# Designing a nanobody against a Rap1a/Tai family immunity protein

The target is a Rap1a/Tai family immunity protein from Polynucleobacter, or possibly one domain of it. Its binding site is mostly helical, and the binder is a 114-residue nanobody.

Target sequence: MKYRLYILASSLYVMATAQAVAQEKIRVPSTQEVISTCKTPSSPESRSFCIGYVTAVYDSYMVSRKPKKVESLICMNQPASTRDEVIADLTKWSDKHPEYAMEPAAGNILRFFSERFPCKKSVKR

Starting nanobody: QVQLVESGGGLVQAGGSLRLSCAASGSIISDYVTGWYRQAPGKQRELVAAISSGGTIYYADSVKGRFTLSRDNAKNTVYLQMNSLKPEDTAVYYCNVGNSPDYWGQGTQVTVSS

Here is the predicted structure of the unmutated complex.
């Protein structure tokens, strides 16, 4: 009866690199990060993110005006524009403003909306 | 995932010129806004010049007419030609691809002596 020597050669520990899951911080996306998802025609997921983000920014702005009756700077024209037209206009506007690329996306989306859908000037008192 | 290597900084006398380079990998710079920022000691980082994917170029008022931004898509590289340098241009210069606001690299020092 002979003892088997287990050579740990089969336990050449494949150092499975511990792929530590990077801990992501909550951060505000830049204008270029959001706009790039609007320009990606081959990915329905990217398109849905773009539409959802832009819509959420606008809706949050409008909701924030109601409790204080603060005047809106955005006056949406219902019959003139489709969602796809507005997104296309946003990407064109962004391309004309490379200085905004690293700024928070939410602020620039609202800036775009206020320029694209301005409210009429108040009548003088 | 974007890797940026800034180079071309140094010490130069007022009125002199330098050319900064930013070579990128992991992202195609022509698909994004790319540009140069600078930070002087005790100051906030400021945008110097940027080029959009469509080729629109922005310059800060303090550098207009003295600095020229260009992009070489074949080399995936952005250049900043800095002419008529002033002591107030002294700063660390960083390039960035606008898709990665958290990646600033180490930067390149530009020092302009009187």
């Amino acid at each position: 009866m002979k003892y088997r020597l287990y050579i740990l050669a089969s336990s050449l520990y494949v150092m499975a690199t511990a792929q530590a899951v990077a801990q992501e911080k909550i951060r505000v996306p830049s204008t270029q990060e959001v706009i790039s998802t609007c320009k990606t025609p081959s990915s329905p997921e990217s398109r849905s993110f773009c539409i959802g983000y832009v819509t959420a920014v606008y809706d949050s702005y409008m909701v924030s005006r109601k409790p204080k009756k603060v005047e809106s700077l955005i006056c949406m024209n219902q019959p003139a524009s489709t969602r796809d037209e507005v997104i296309a206009d946003l990407t064109k506007w962004s391309d004309k403003h490379p200085e905004y690329a690293m700024e928070p996306a939410a602020g620039n989306i609202l800036r775009f909306f206020s320029e694209r859908f301005p409210c009429k000037k108040s009548v003088k008192r | 995932q974007v890797q940026l290597v800034e180079s071309g900084g140094g010490l130069v006398q007022a009125g002199g010129s330098l050319r900064l380079s930013c070579a990128a990998s992991g992202s195609i710079i022509s698909d994004y806004v790319t540009g140069w920022y600078r930070q002087a000691p005790g100051k906030q980082r400021e945008l110097v010049a940027a080029i959009s994917s469509g080729g629109t170029i922005y310059y800060a008022d303090s550098v207009k007419g003295r600095f020229t931004l260009s992009r070489d898509n074949a080399k995936n590289t952005v250049y900043l030609q800095m002419n008529s340098l002033k002591p107030e241009d002294t700063a660390v210069y960083y390039c960035n691809v606008g898709n990665s606001p958290d990646y600033w690299g180490q930067g390149t020092q530009v020092t302009v002596s009187s």

Numbering runs sequentially along each chain and follows no antibody scheme. Initially, the binder's CDR2 meets target K39, D95, K96, P98 and E99, while CDR1 meets target Q32, P98 and A101. CDR3 and framework residues Y37 and W104 surround target M102.

All structures and outcomes here come from computation, with nothing measured experimentally. Each candidate is built on and compared with the template, the best design so far.

## 1. N96H and G98D

Problem: In CDR3, N96 rests against target M102, and G98 grazes target Q32 and M102. With N96H and G98D, would you predict a stronger or weaker binder?

Solution: Much weaker, with no reliable pose. A rigid ring or a new charge may suit the nonpolar M102 poorly, though their effects cannot be separated.

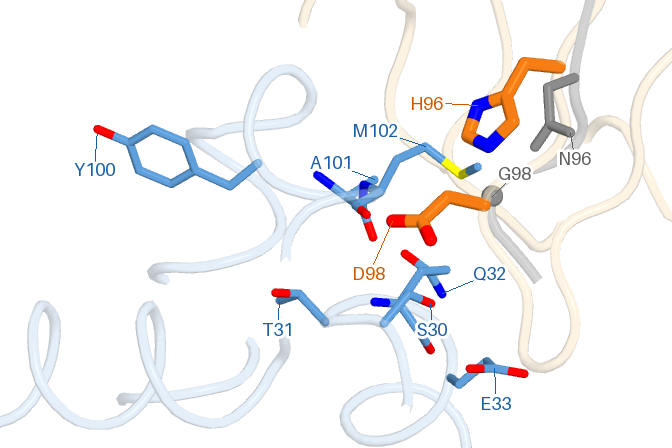
G98D and N96H overlaid on the template pose near target Q32 and M102, with old side chains gray, new ones orange and target residues blue. These views use one predicted model apiece and draw its polar contacts as dashes; the text goes by what most predictions agree on, which may be fewer bonds.

## 2. Y58V and N96S

Problem: Y58 in CDR2 lies against target E99, and binder N96 against target M102. Would you regret ordering Y58V with N96S?

Solution: Probably; predicted binding gets far worse, and the pose is uncertain. Both side chains shrink, so either may fall short of its partner.

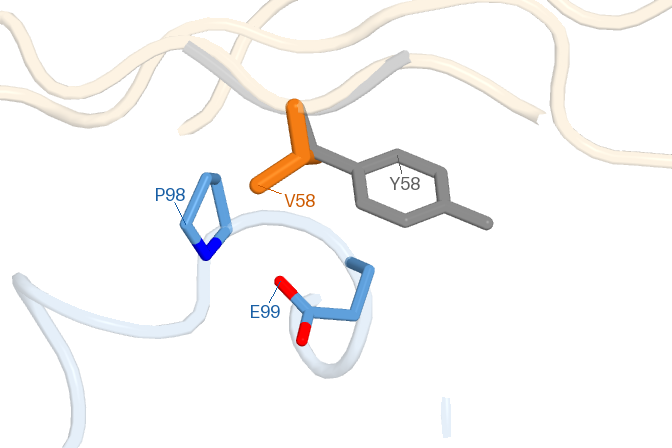
Y58V overlaid on the template pose beside target P98 and E99.

## 3. A50R

Problem: A50 in CDR2 sets its methyl group against target P98. Is predicted binding worse or better with A50R?

Solution: Far worse. No convincing complex emerges, plausibly because a long, charged arginine cannot fit where alanine meets the proline ring.

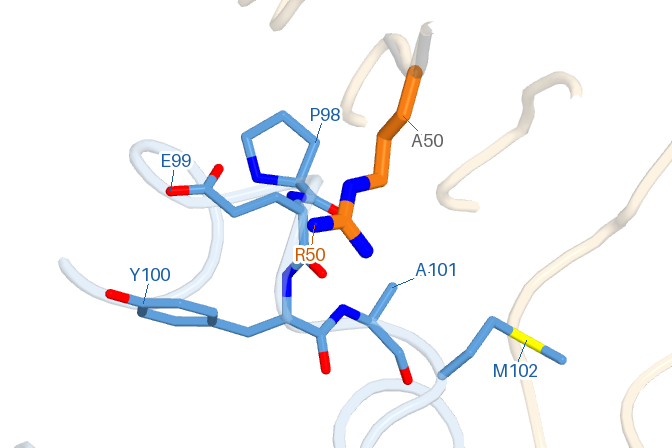
A50R overlaid on the template pose near target P98, E99 and M102.

## 4. T56I

Problem: T56 in CDR2 contacts target K96 and P98. What would you expect from T56I?

Solution: Expect much weaker binding. The nanobody has no dependable placement. Isoleucine keeps threonine's branching but is larger and lacks the hydroxyl, and either difference could matter.

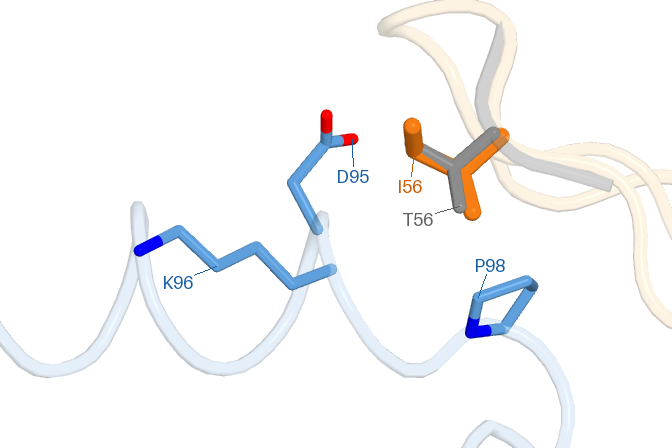
T56I with target D95, K96 and P98.

## 5. S100L and D102W

Problem: In CDR3, S100 brushes target M102 and D102 brushes target R27. True or false: S100L with D102W is predicted to outperform the template.

Solution: False; it is predicted to underperform badly, with no trustworthy pose. Such faint original contacts explain little, although added hydrophobic bulk might distort the loop.

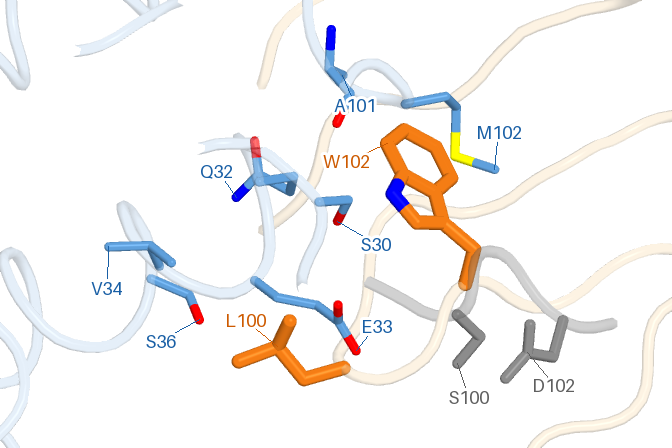
D102W and S100L overlaid on the template pose near target Q32, E33 and M102.

## 6. A50V and I51F

Problem: In CDR2, A50 sits against target P98, which I51 only skims. Would A50V with I51F make a stronger or weaker predicted binder?

Solution: Far weaker, and the complex is unresolved. Alongside A50R, this suggests little room at position 50, but phenylalanine could also disturb CDR2.

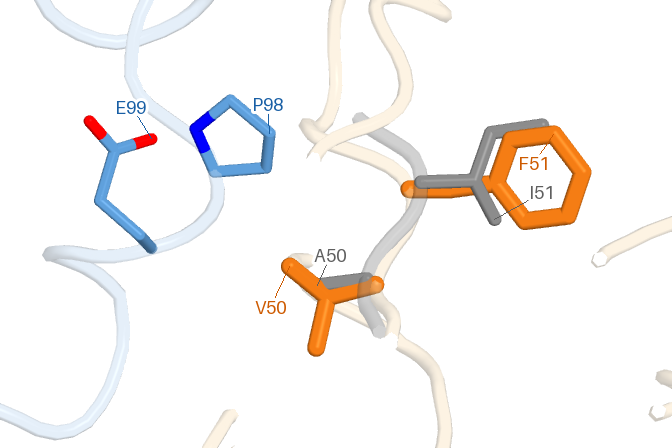
A50V and I51F overlaid on the template pose beside target P98 and E99.

## 7. Y32M and N96M

Problem: Y32 in CDR1 leans on target Q32, and N96 in CDR3 on target M102. Would you regret ordering Y32M with N96M?

Solution: No, predicted binding improves, and this candidate becomes the template. Binder M32 has no steady target contact, while M96 keeps the contact with target M102. A flexible, nonpolar methionine may match that partner better than asparagine does, though neither substitution is tested alone.

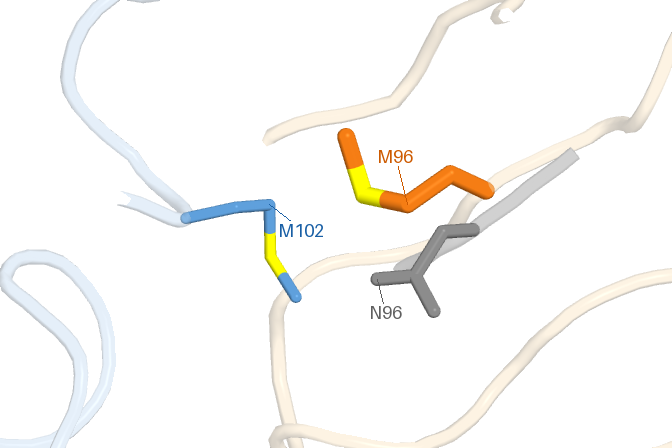
N96M with target M102.

## 8. I51M and Y58N

Problem: Binder I51 lightly touches target P98, and binder Y58 lies along target E99. Is modelled binding worse or better with I51M and Y58N?

Solution: Far worse, with no credible pose. As with Y58V, losing the broad aromatic face may be costly, but both candidates carry a second substitution.

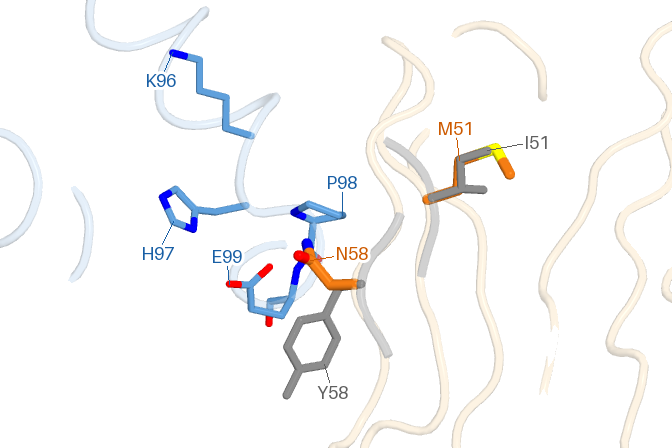
Y58N and I51M overlaid on the template pose near target P98 and E99.

## 9. S53N and Y58F

Problem: In CDR2, S53 hydrogen-bonds to target K39 and D95, and Y58 contacts target E99. What would you expect from S53N with Y58F?

Solution: Expect much weaker binding. The pose is unreliable. Asparagine may not reproduce serine's hydrogen-bond geometry, and losing the tyrosine hydroxyl could contribute.

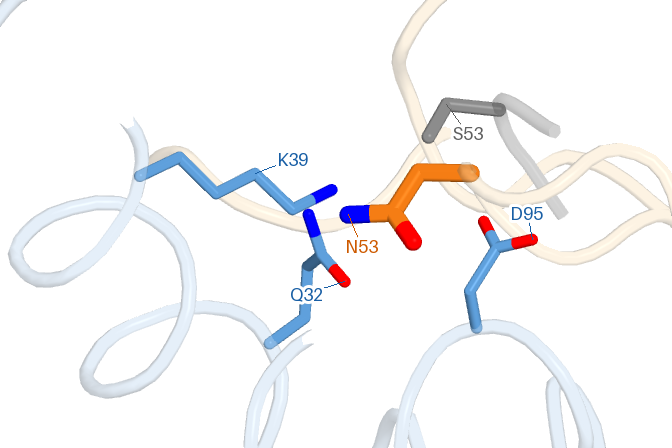
S53N overlaid on the template pose near target Q32, K39 and D95.

## 10. S53L and Y58F

Problem: Binder S53 bridges target K39 and D95, while binder Y58 meets target E99. True or false: S53L with Y58F is predicted to beat the template.

Solution: False; predicted binding is weaker. F58 still rests on target E99, but L53 merely grazes target Q32, K39 and D95, so the lost hydrogen bonds are a likely cause. The previous candidate differs only at position 53, and the contacts do not explain why leucine fares less badly than asparagine.

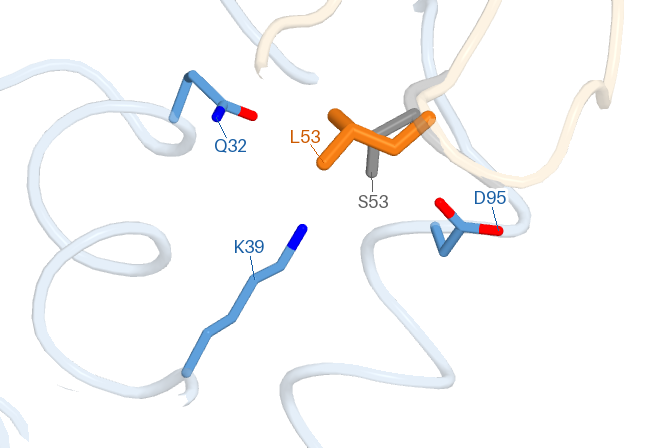
S53L with target Q32, K39 and D95.

## 11. V33L and G98I

Problem: V33 in CDR1 nestles among target Q32, P98 and A101, and binder G98 skims target Q32 and M102. With V33L and G98I, would you predict a stronger or weaker binder?

Solution: Far weaker, without a settled pose. Both substitutions add bulk near target Q32, where space may be scarce.

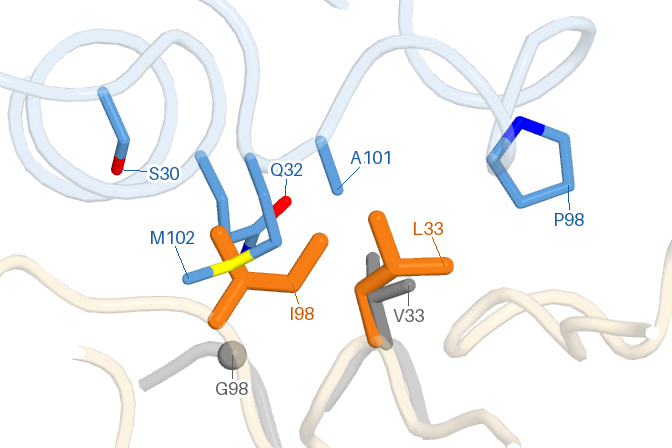
V33L and G98I overlaid on the template pose near target Q32, P98, A101 and M102.

## 12. S52R

Problem: S52 in CDR2 hydrogen-bonds to the backbone and side chain of target D95 and fits against D95 and P98. Would you regret ordering S52R?

Solution: Probably; computed binding falls sharply, and no firm pose remains. Arginine could in principle pair with aspartate, but it is likely too large to replace a closely held serine.

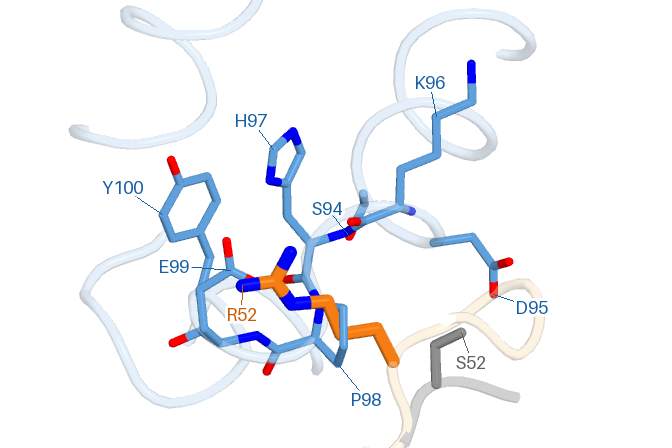
S52R overlaid on the template pose near target D95, K96 and P98.

## 13. S52T and S53R

Problem: Binder S52 and S53 both hydrogen-bond to target D95, and S53 also bonds to target K39. Is predicted binding worse or better with S52T and S53R?

Solution: Far worse, with the placement in doubt. Threonine's extra methyl may crowd the contact, or arginine may be repelled by target K39.

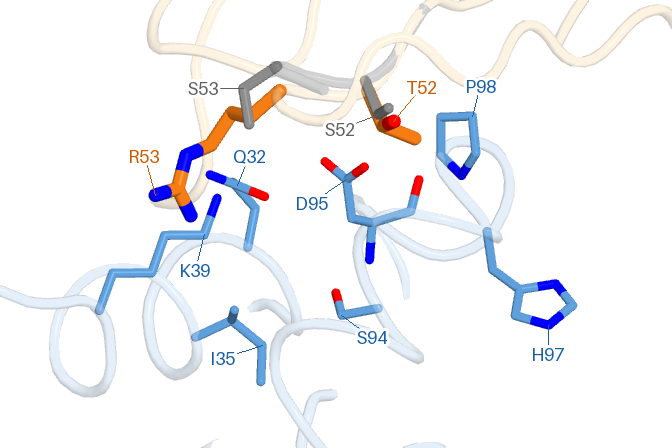
S52T and S53R overlaid on the template pose near target K39, D95 and P98.

## 14. S52D and P101E

Problem: Binder S52 bonds to target D95, while P101 in CDR3 now just reaches target R27 and E33. What would you expect from S52D with P101E?

Solution: Expect much weaker binding. No reliable complex forms in the model. Each new carboxylate would lie near an acidic target residue, D95 or E33, so repulsion is plausible.

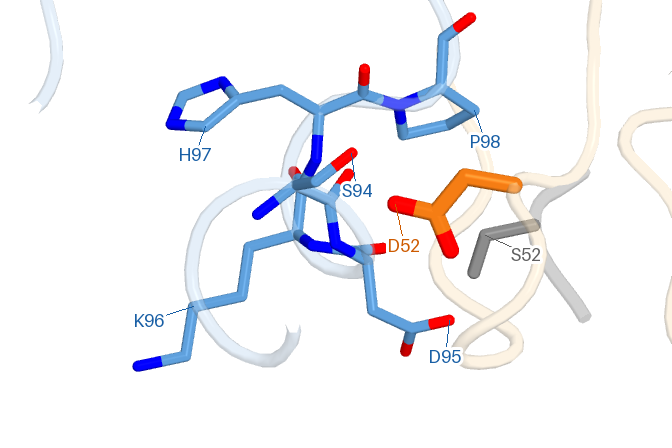
S52D overlaid on the template pose near target D95 and P98.

## 15. N99G and S100N

Problem: In the template's CDR3, neither N99 nor S100 touches the target consistently. True or false: N99G with S100N is predicted to outperform the template.

Solution: True, and both substitutions carry forward. G99 now brushes target Q32, E33 and S36, and N100 brushes target E33, S36 and T37. Glycine's flexibility may let the loop approach this helix, though such light contacts are only a partial explanation.

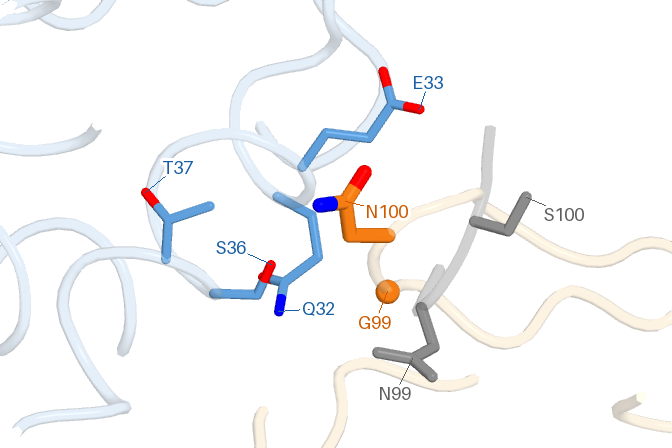
N99G and S100N with target Q32, E33, S36 and T37.

## 16. P101I

Problem: Binder P101 makes only glancing contact with target E33. Would P101I give a stronger or weaker predicted binder?

Solution: Weaker. Isoleucine touches E33 just as lightly, so contacts do not explain the loss. Proline's constrained backbone may help shape CDR3.

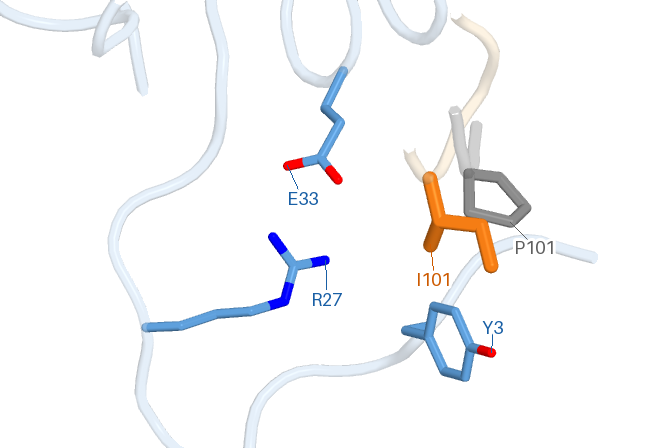
P101I with target Y3, R27 and E33.

## 17. V33K and I51L

Problem: Binder V33 fits against target Q32, P98 and A101, and binder I51 grazes target P98. Would you regret ordering V33K with I51L?

Solution: Probably; predicted binding is far worse, with no dependable pose. Burying a long, charged lysine in valine's place seems the likelier cause, although I51L may contribute.

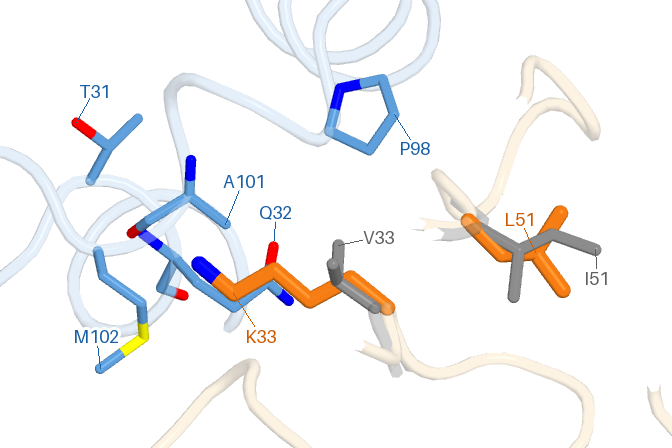
V33K and I51L overlaid on the template pose near target Q32, P98 and A101.

## 18. T56S and G99Q

Problem: Binder T56 rests on target K96 and P98, while binder G99 skims target Q32, E33 and S36. Is computed binding worse or better with T56S and G99Q?

Solution: Worse. S56 keeps target K96 but loses P98, while the Q99 backbone gains a hydrogen bond to target Q32. Losing threonine's methyl or glycine's flexibility may outweigh that bond. Together with T56I, this suggests threonine is a close fit at position 56.

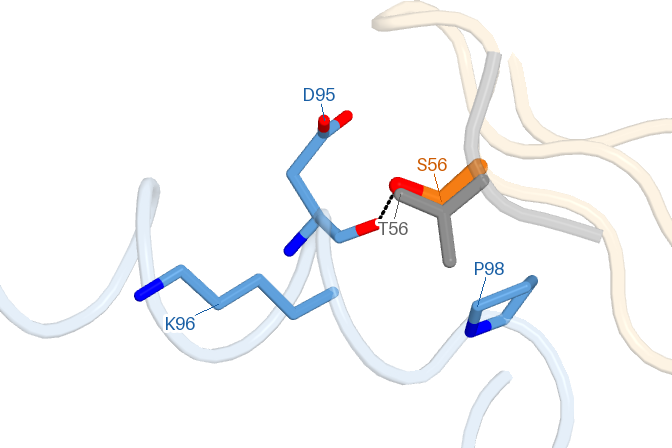
T56S with target D95, K96 and P98.

## 19. D102T

Problem: D102 in CDR3 now hydrogen-bonds to target S30 and contacts target M102 and E33, close to the latter's negative charge. What would you expect from D102T?

Solution: Expect stronger binding; the substitution is kept. T102 gives up the S30 bond but hydrogen-bonds to target Q32 and E33, bonds to E33 through its backbone too, and still contacts M102. The binder's G99 backbone also bonds to target Q32, and N100 settles against target E33. Trading charge repulsion for a neutral hydrogen-bond donor probably lets the loop seat more closely.

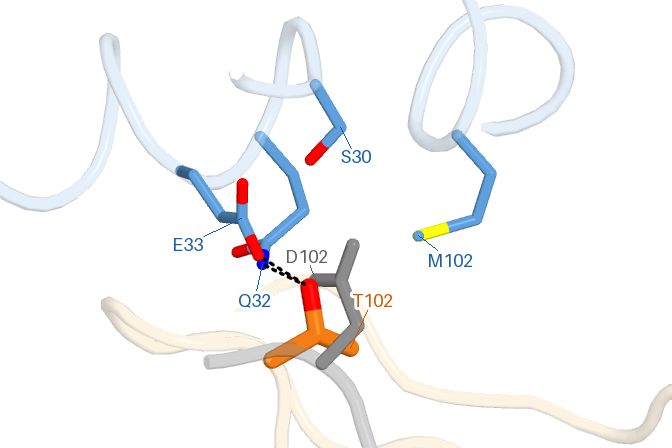
D102T with target S30, Q32, E33 and M102.

## What this target wants from a binder

The best design is candidate 19, which carries Y32M, N96M, N99G, S100N and D102T and is predicted to bind far better than the starting nanobody.

Final sequence: QVQLVESGGGLVQAGGSLRLSCAASGSIISDMVTGWYRQAPGKQRELVAAISSGGTIYYADSVKGRFTLSRDNAKNTVYLQMNSLKPEDTAVYYCMVGGNPTYWGQGTQVTVSS

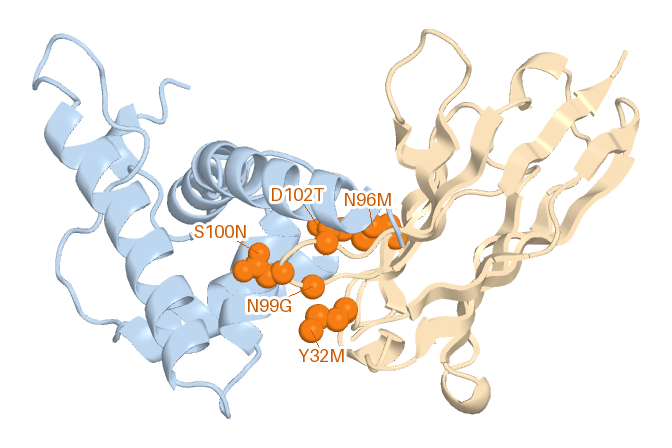
The whole final complex, with the target pale blue, the binder pale orange and side chains that differ from the start as orange spheres.

Around target P98, the predictions favor compact binder side chains: V33, A50 and T56. They also favor small hydroxyl groups at binder S52 and S53, which between them hydrogen-bond to target D95 and K39. Binder L47 and an aromatic Y58 cover target E99, while Y37 and W104 give target M102 a hydrophobic surface. Methionines at binder positions 32 and 96 are favored as a pair, though neither is a main contact in the final complex.

Along the target helix from Q32 to T37, the predictions favor a CDR3 with glycine at 98 and 99, proline at 101, and neutral, polar side chains at 100 and 102.

They disfavor extra bulk or charge around target P98, loss of the serine hydrogen bonds, and acidic side chains near target E33 or D95. Because many substitutions come in pairs, the firmest single-position lessons are to keep binder A50, S52, T56 and P101, and to prefer threonine over aspartate at binder position 102.